Client: The target is a Bacillaceae protein annotated as tRNA-Val4, or possibly one domain of it: MSYSYSFTRTPSGRLLIKLPEEVALFSDFIELIATEERADEFISIVDQVMNGTHDEFEILFNAPTVVIKPDVTSVSLADILDNPPPEQYMETEEFRKLILVWKEKLPIRFINEDEEH

My starting nanobody is: QVQLQESGGGLVQAGGSLRLSCTASGRTSNIYAMGWFRQAPGKEREFVATVYMEFSFTEYADSVKGRFTISRDNAKNTVYLQMNSLKPEDTAVYYCAARLKVGGRRRDYVNYWGQGTQVTVSS

Structure prediction before any mutation:
Amino acid sequence: MSYSYSFTRTPSGRLLIKLPEEVALFSDFIELIATEERADEFISIVDQVMNGTHDEFEILFNAPTVVIKPDVTSVSLADILDNPPPEQYMETEEFRKLILVWKEKLPIRFINEDEEH
Amino acid sequence: QVQLQESGGGLVQAGGSLRLSCTASGRTSNIYAMGWFRQAPGKEREFVATVYMEFSFTEYADSVKGRFTISRDNAKNTVYLQMNSLKPEDTAVYYCAARLKVGGRRRDYVNYWGQGTQVTVSS
């Protein structure tokens, strides 16, 4: 992945990912992916958009909002903040790699919790 | 251009189950997603679940994950909400909602609402 990244944990042990400031809003979305199955669902959606099966995907009724297009993906907090930061963008191929980077860590995210997706 | 008809609401004991249905009619070919919201007395309308018409992807509010299942029958233009392990706090008017394709903008999240169906869960 072209973007630098690092992992930290909250005092309760929850895994977080830190991204460069220009794409930092993607952390807010990625950290909501709690299971490998959910990560694979997003990878499948990204692949369907990149290969032209569908023109784009917008996650609805969720925050943060992500719109996946073939070449570029956007993230916005406009639906959950009164004065949100500007929406941010990354290449859709890099977004796919970000999901894979996060997925690799999911087996160790919650040792004592049962999560469904 | 689109009308939504809900059915399946009613009174049920805690721990019970109900299945809601929502049938879309009119210009249904442009529907991008369908879902359910609910509103309890004195509370704001809140998201429950959504399904996307052309993706194998669903989304649920945290309060209903593992208990509610949304599904679709595209041939009937119908979406179902299977509600299991019902609790008194699930008591609300449940509204079917539809979103049309609009090029990925979020200014109009719901284009059409149903009339609502009452679900009452007794303790």

What is its site like?

Consultant: It centres on a target loop where hydrophobic F57, L60 and F61 lie near H54 and acidic E58. Helical R38, F42 and I45 contribute too, as does D79 from another loop. Numbering is sequential along each chain, not an antibody scheme. All structures and outcomes here are computed predictions, with no measurements behind them.

Client: What does the binder mutation R99T do?

Consultant: Predicted affinity decreases. In CDR3, R99 forms a salt bridge with target E58 and rests against target L60. Threonine keeps the L60 contact but has no charge to pair with E58, a likely cause. Binder Y109 also shifts its hydrogen bond from target D79 to E58.

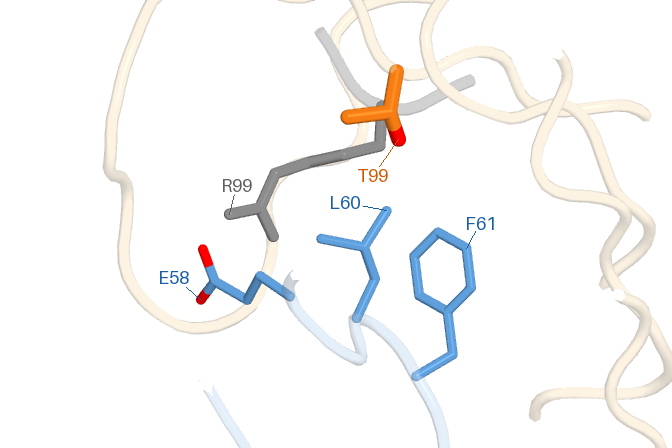
R99T beside target E58, L60 and F61, with the old side chain gray, the new one orange and target residues blue. These views use one predicted model apiece and draw its polar contacts as dashes; some don't hold up in repeat predictions, and the text doesn't count them.

Client: And Y32L, in CDR1?

Consultant: It is predicted to be harmful. Tyrosine hydrogen-bonds to the target's E58 backbone and lies against its L60. Leucine's side chain cannot make that bond and only grazes L60. Binder E54 and Y109 also lose hydrogen bonds, and new packing elsewhere apparently fails to compensate.

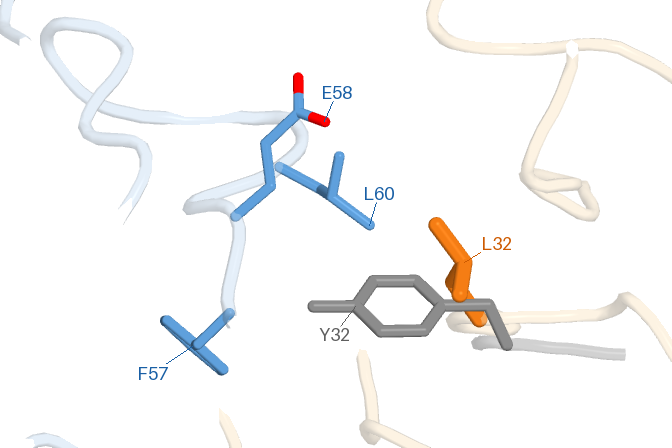
Y32L beside target F57, E58 and L60.

Client: What about R106M, in CDR3?

Consultant: Predicted affinity decreases sharply. Arginine only brushes target E58, and methionine makes no lasting contact. Losing a positive charge near an acidic surface may matter, but the direct contacts don't explain so large a drop.

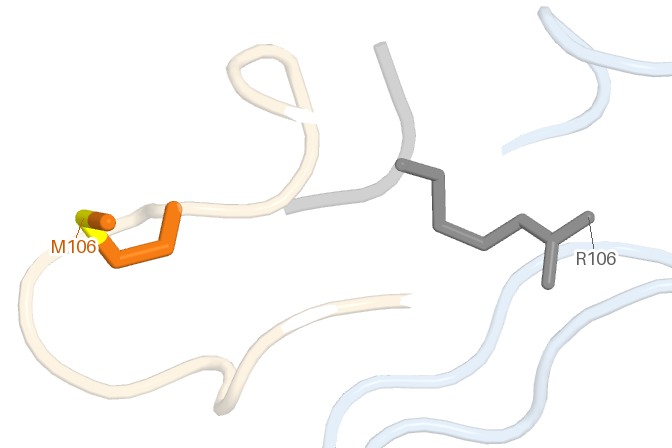
R106M, with the old binder overlaid on the new pose.

Client: Suppose Y32F comes with E54D.

Consultant: The pair is predicted to be very harmful. Phenylalanine sits against target F57, E58 and L60 but lacks the hydroxyl for the backbone bond. In CDR2, the shorter aspartate keeps its backbone hydrogen bond to target H54 and loses the side-chain one. Either loss could be responsible.

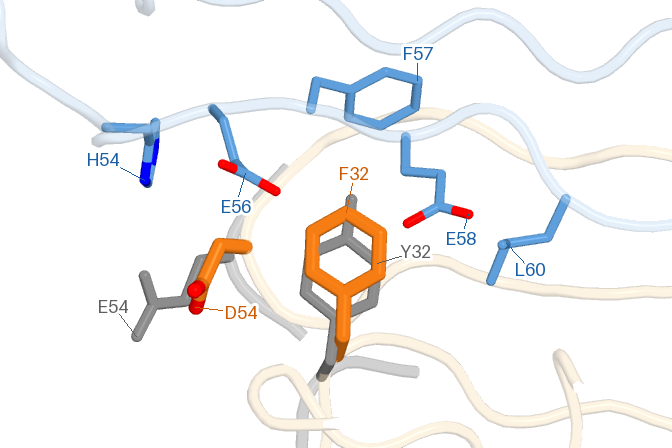
Y32F and E54D with target H54, F57, E58 and L60.

Client: How do G103R and V110L fare, both in CDR3?

Consultant: Predicted affinity decreases greatly. G103 had no stable contact, while V110 touched target F61. Both side chains grow, so crowding is conceivable, but the variant cannot be placed reliably enough to tell.

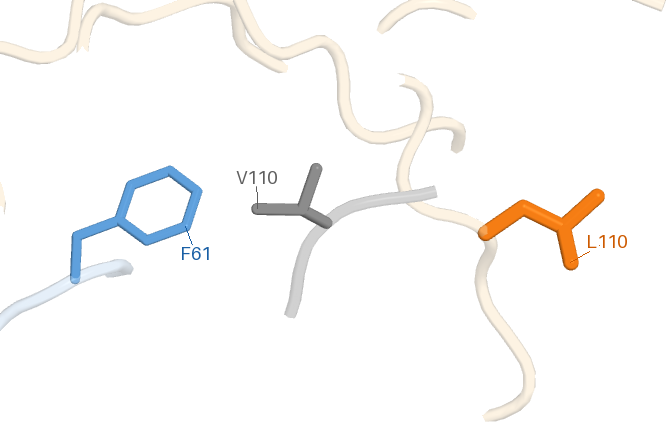
V110L near target F61, with the variant overlaid on the earlier pose.

Client: What about F57Y with Y109K?

Consultant: Predicted affinity increases, and this becomes the running best. In CDR2, Y57 stays against target R38, F42, I45 and F57, giving up E41 and I59. In CDR3, Y109 touched target F61 and hydrogen-bonded to D79. Lysine keeps F61, makes a salt bridge with D79, and both touches target L60 and bonds to its backbone. Binder F47 and Y60 also gain contacts with target N62. A flexible cation plausibly suits this acidic edge, though neither mutation can take the credit alone.

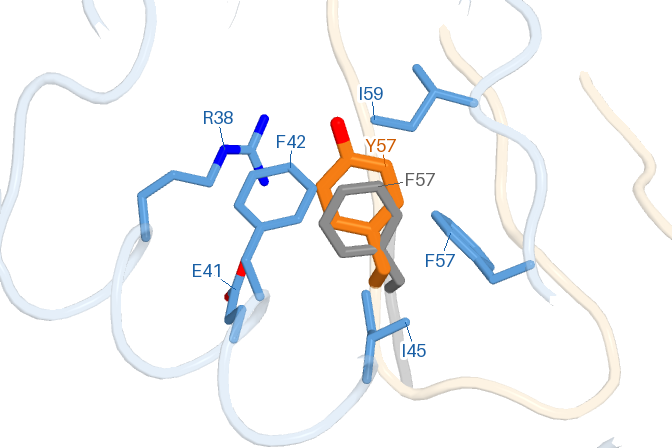
F57Y among target R38, E41, F42, I45, F57 and I59.

Client: Carrying both forward, what do Y32W and Y57I do?

Consultant: They bring a large decrease in predicted affinity. Tryptophan preserves the bond to the target's E58 backbone and the L60 contact. Isoleucine no longer reaches target F42, and binder Y60 loses its bond to target N62. The helical patch may prefer a ring, or tryptophan may be too bulky.

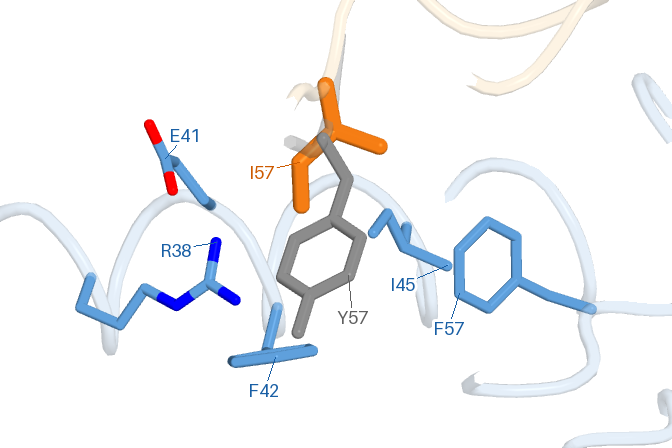
Y57I among target R38, F42, I45 and F57.

Client: And Y32R with E54S?

Consultant: This step is predicted to be strongly harmful. It removes the ring against target L60 and the carboxylate bonded to target H54. No dependable pose emerges, so the new contacts are unknown.

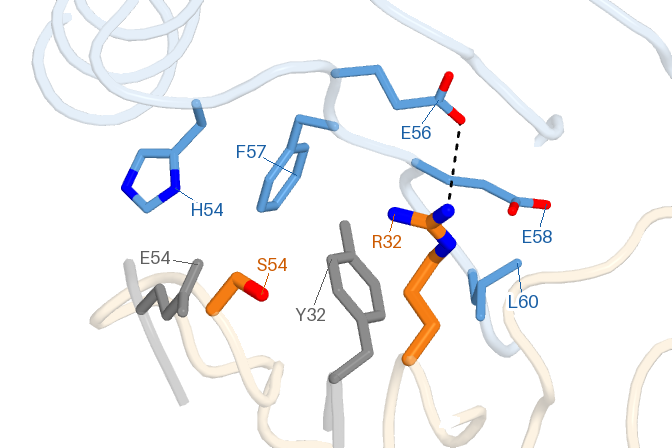
Y32R and E54S with target H54, E58 and L60.

Client: What happens with Y52R, in CDR2?

Consultant: Predicted affinity decreases steeply. Y52 lies across target F57 and L60 and hydrogen-bonds to the L60 backbone. The variant's placement is uncertain, but a charged group is probably a poor substitute for a ring on these hydrophobic residues.

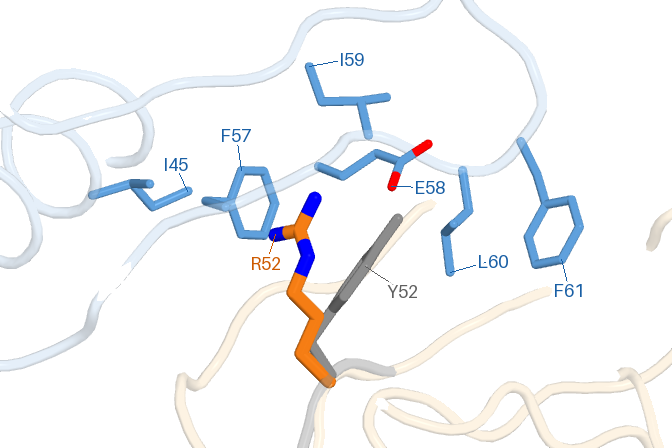
Y52R overlaid on the earlier pose, near target F57, I59 and L60.

Client: How about E54K and F55W, in the same loop?

Consultant: Together they are predicted to be very harmful. Lysine gives up glutamate's hydrogen bonds to target H54. Tryptophan retains phenylalanine's contacts with target I45, H54 and F57, adding Q48 and V49, and binder K101 pairs with target D55. Bonds to target N62 disappear, though, and the losses seem to outweigh the gains.

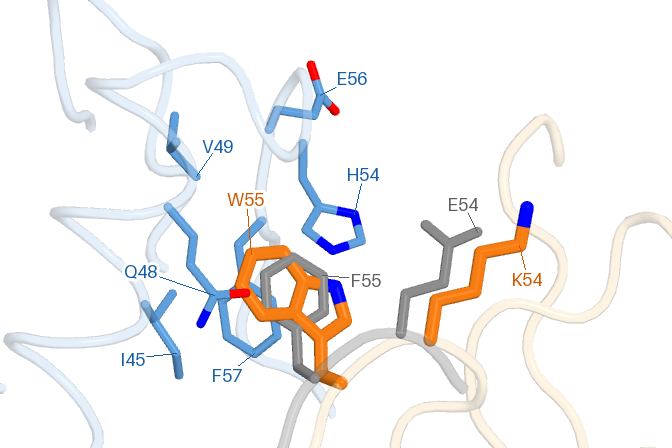
E54K and F55W with target I45, Q48, V49, H54 and F57.

Client: What of F55Y with K109N?

Consultant: There is a large decrease in predicted affinity. Y55 keeps the ring's contacts and adds a hydrogen bond to the target's E56 backbone. Short, neutral asparagine loses lysine's hold on target L60, F61 and D79 and merely skims E58, making it the likelier cause.

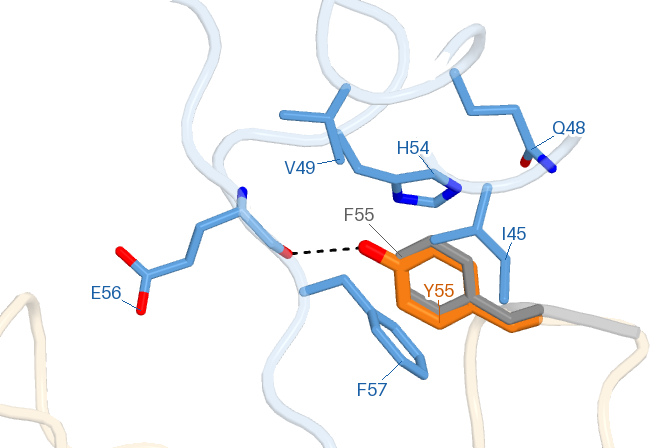
F55Y beside target I45, H54, E56 and F57.

Client: And F55Y with K109G?

Consultant: Predicted affinity again decreases sharply. Y55 behaves as before, while glycine loses the bridge to target D79 and scarcely meets L60 and F61. A new bridge from binder R107 to target D82 does not rescue it. Losing lysine could explain both steps, but F55Y is not tested alone.

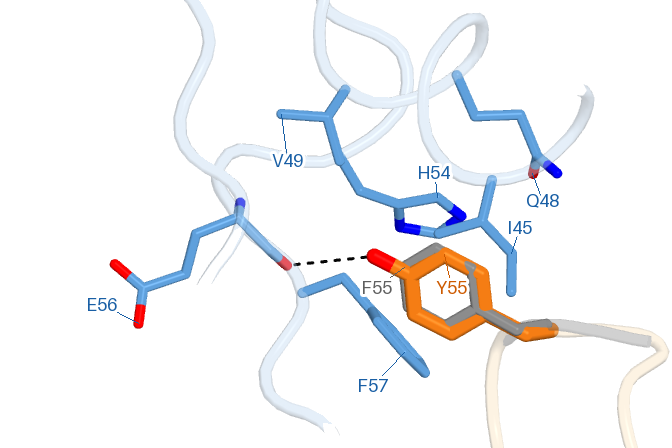
F55Y with target I45, Q48, H54, E56 and F57.

Client: What does V102S do, in CDR3?

Consultant: It is predicted to be helpful and joins the running best. Neither valine nor serine makes a lasting target contact, so contacts don't explain the gain. A small polar residue may simply suit the loop better.

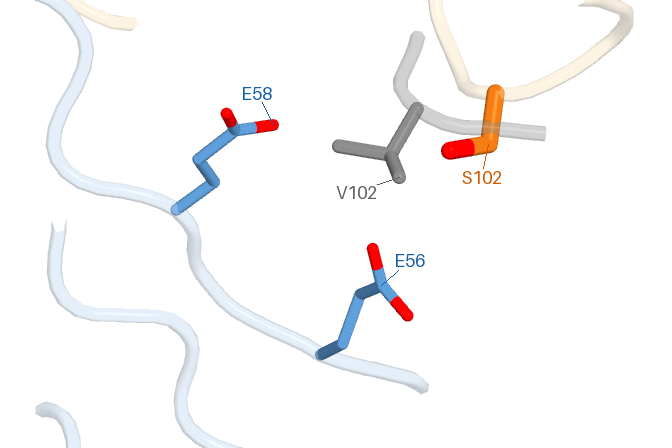
V102S near target E56 and E58.

Client: From there, what about R99D?

Consultant: Predicted affinity decreases greatly. Aspartate puts a negative charge where arginine paired with target E58. There is no trustworthy pose, so repulsion is an inference, but it fits the milder loss with neutral threonine.

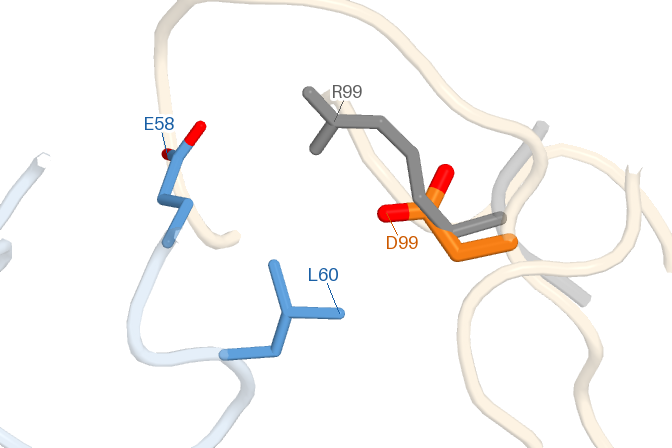
R99D beside target E58 and L60.

Client: And Y32N with Y57F?

Consultant: The combination is predicted to be strongly harmful. Asparagine loses the bond to the target's E58 backbone and hardly reaches L60. The restored phenylalanine keeps its neighbours and regains target E41, but binder E59 and Y60 lose their bonds to target N62. Y32L suggests that position 32 contributes, although the reversion may too.

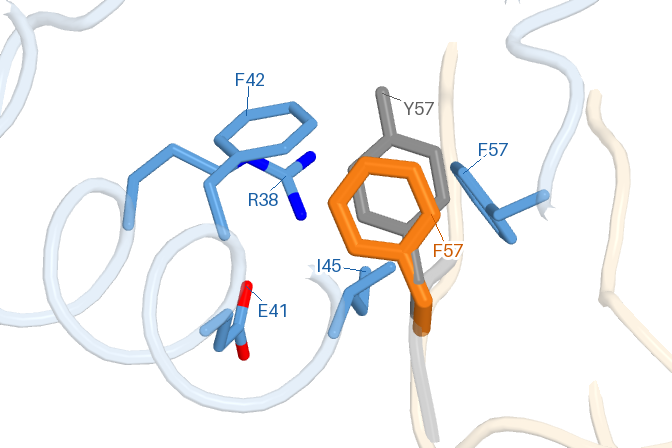
Y57F among target R38, E41, F42, I45 and F57.

Client: How does K109M fare?

Consultant: Predicted affinity decreases steeply. In the running best, lysine forms salt bridges with target E58 and D79 and hydrogen-bonds to target T65 and the L60 backbone. Methionine fits against target L60, F61 and D79 but makes none of those bonds. This single mutation suggests that the charged tip matters beyond the chain's length.

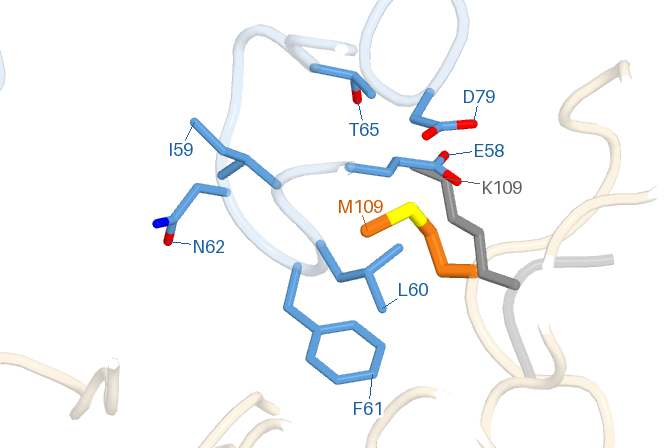
K109M among target E58, L60, F61, T65 and D79.

Client: Which design is best overall?

Consultant: The one carrying F57Y, V102S and Y109K. Its predicted affinity exceeds the start's, and its interface is modelled with moderate confidence. Its sequence is: QVQLQESGGGLVQAGGSLRLSCTASGRTSNIYAMGWFRQAPGKEREFVATVYMEFSYTEYADSVKGRFTISRDNAKNTVYLQMNSLKPEDTAVYYCAARLKSGGRRRDKVNYWGQGTQVTVSS

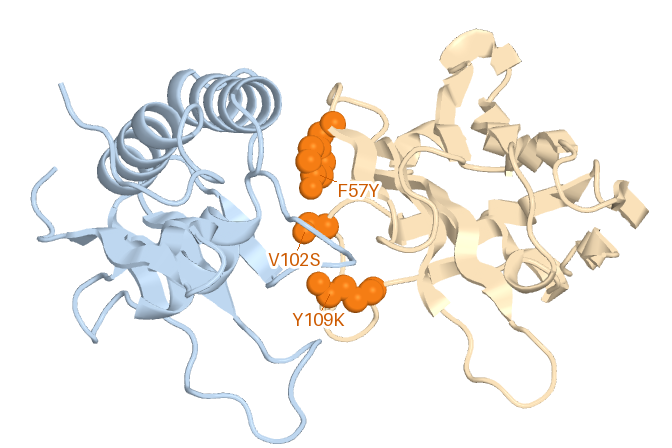
The final complex, with the target pale blue, the binder pale orange and the mutated side chains as orange spheres.

Client: So what does this target want from a binder?

Consultant: The predictions favor aromatic rings over its hydrophobic residues and positive charges beside its acids. Binder Y32 and Y52 cover target L60 while bonding to the loop's backbone, and binder F55 and Y57 cover target I45 and F57. Binder F37, F47, T50 and V110 surround target F61. Binder R99 and K109 pair with target E58, with K109 also reaching D79, and binder E54 bonds to target H54. Binder T58 and E59 engage target R38, though neither is varied. Away from the main contacts, serine is favored at binder position 102 and arginine at 106.

The predictions argue against removing the positive charge at binder 99, 106 or 109, or replacing the tyrosines at 32 and 52. Changes at 54, 55 and 110, and isoleucine at 57, also fare badly, but appear only in pairs, so those warnings are less certain.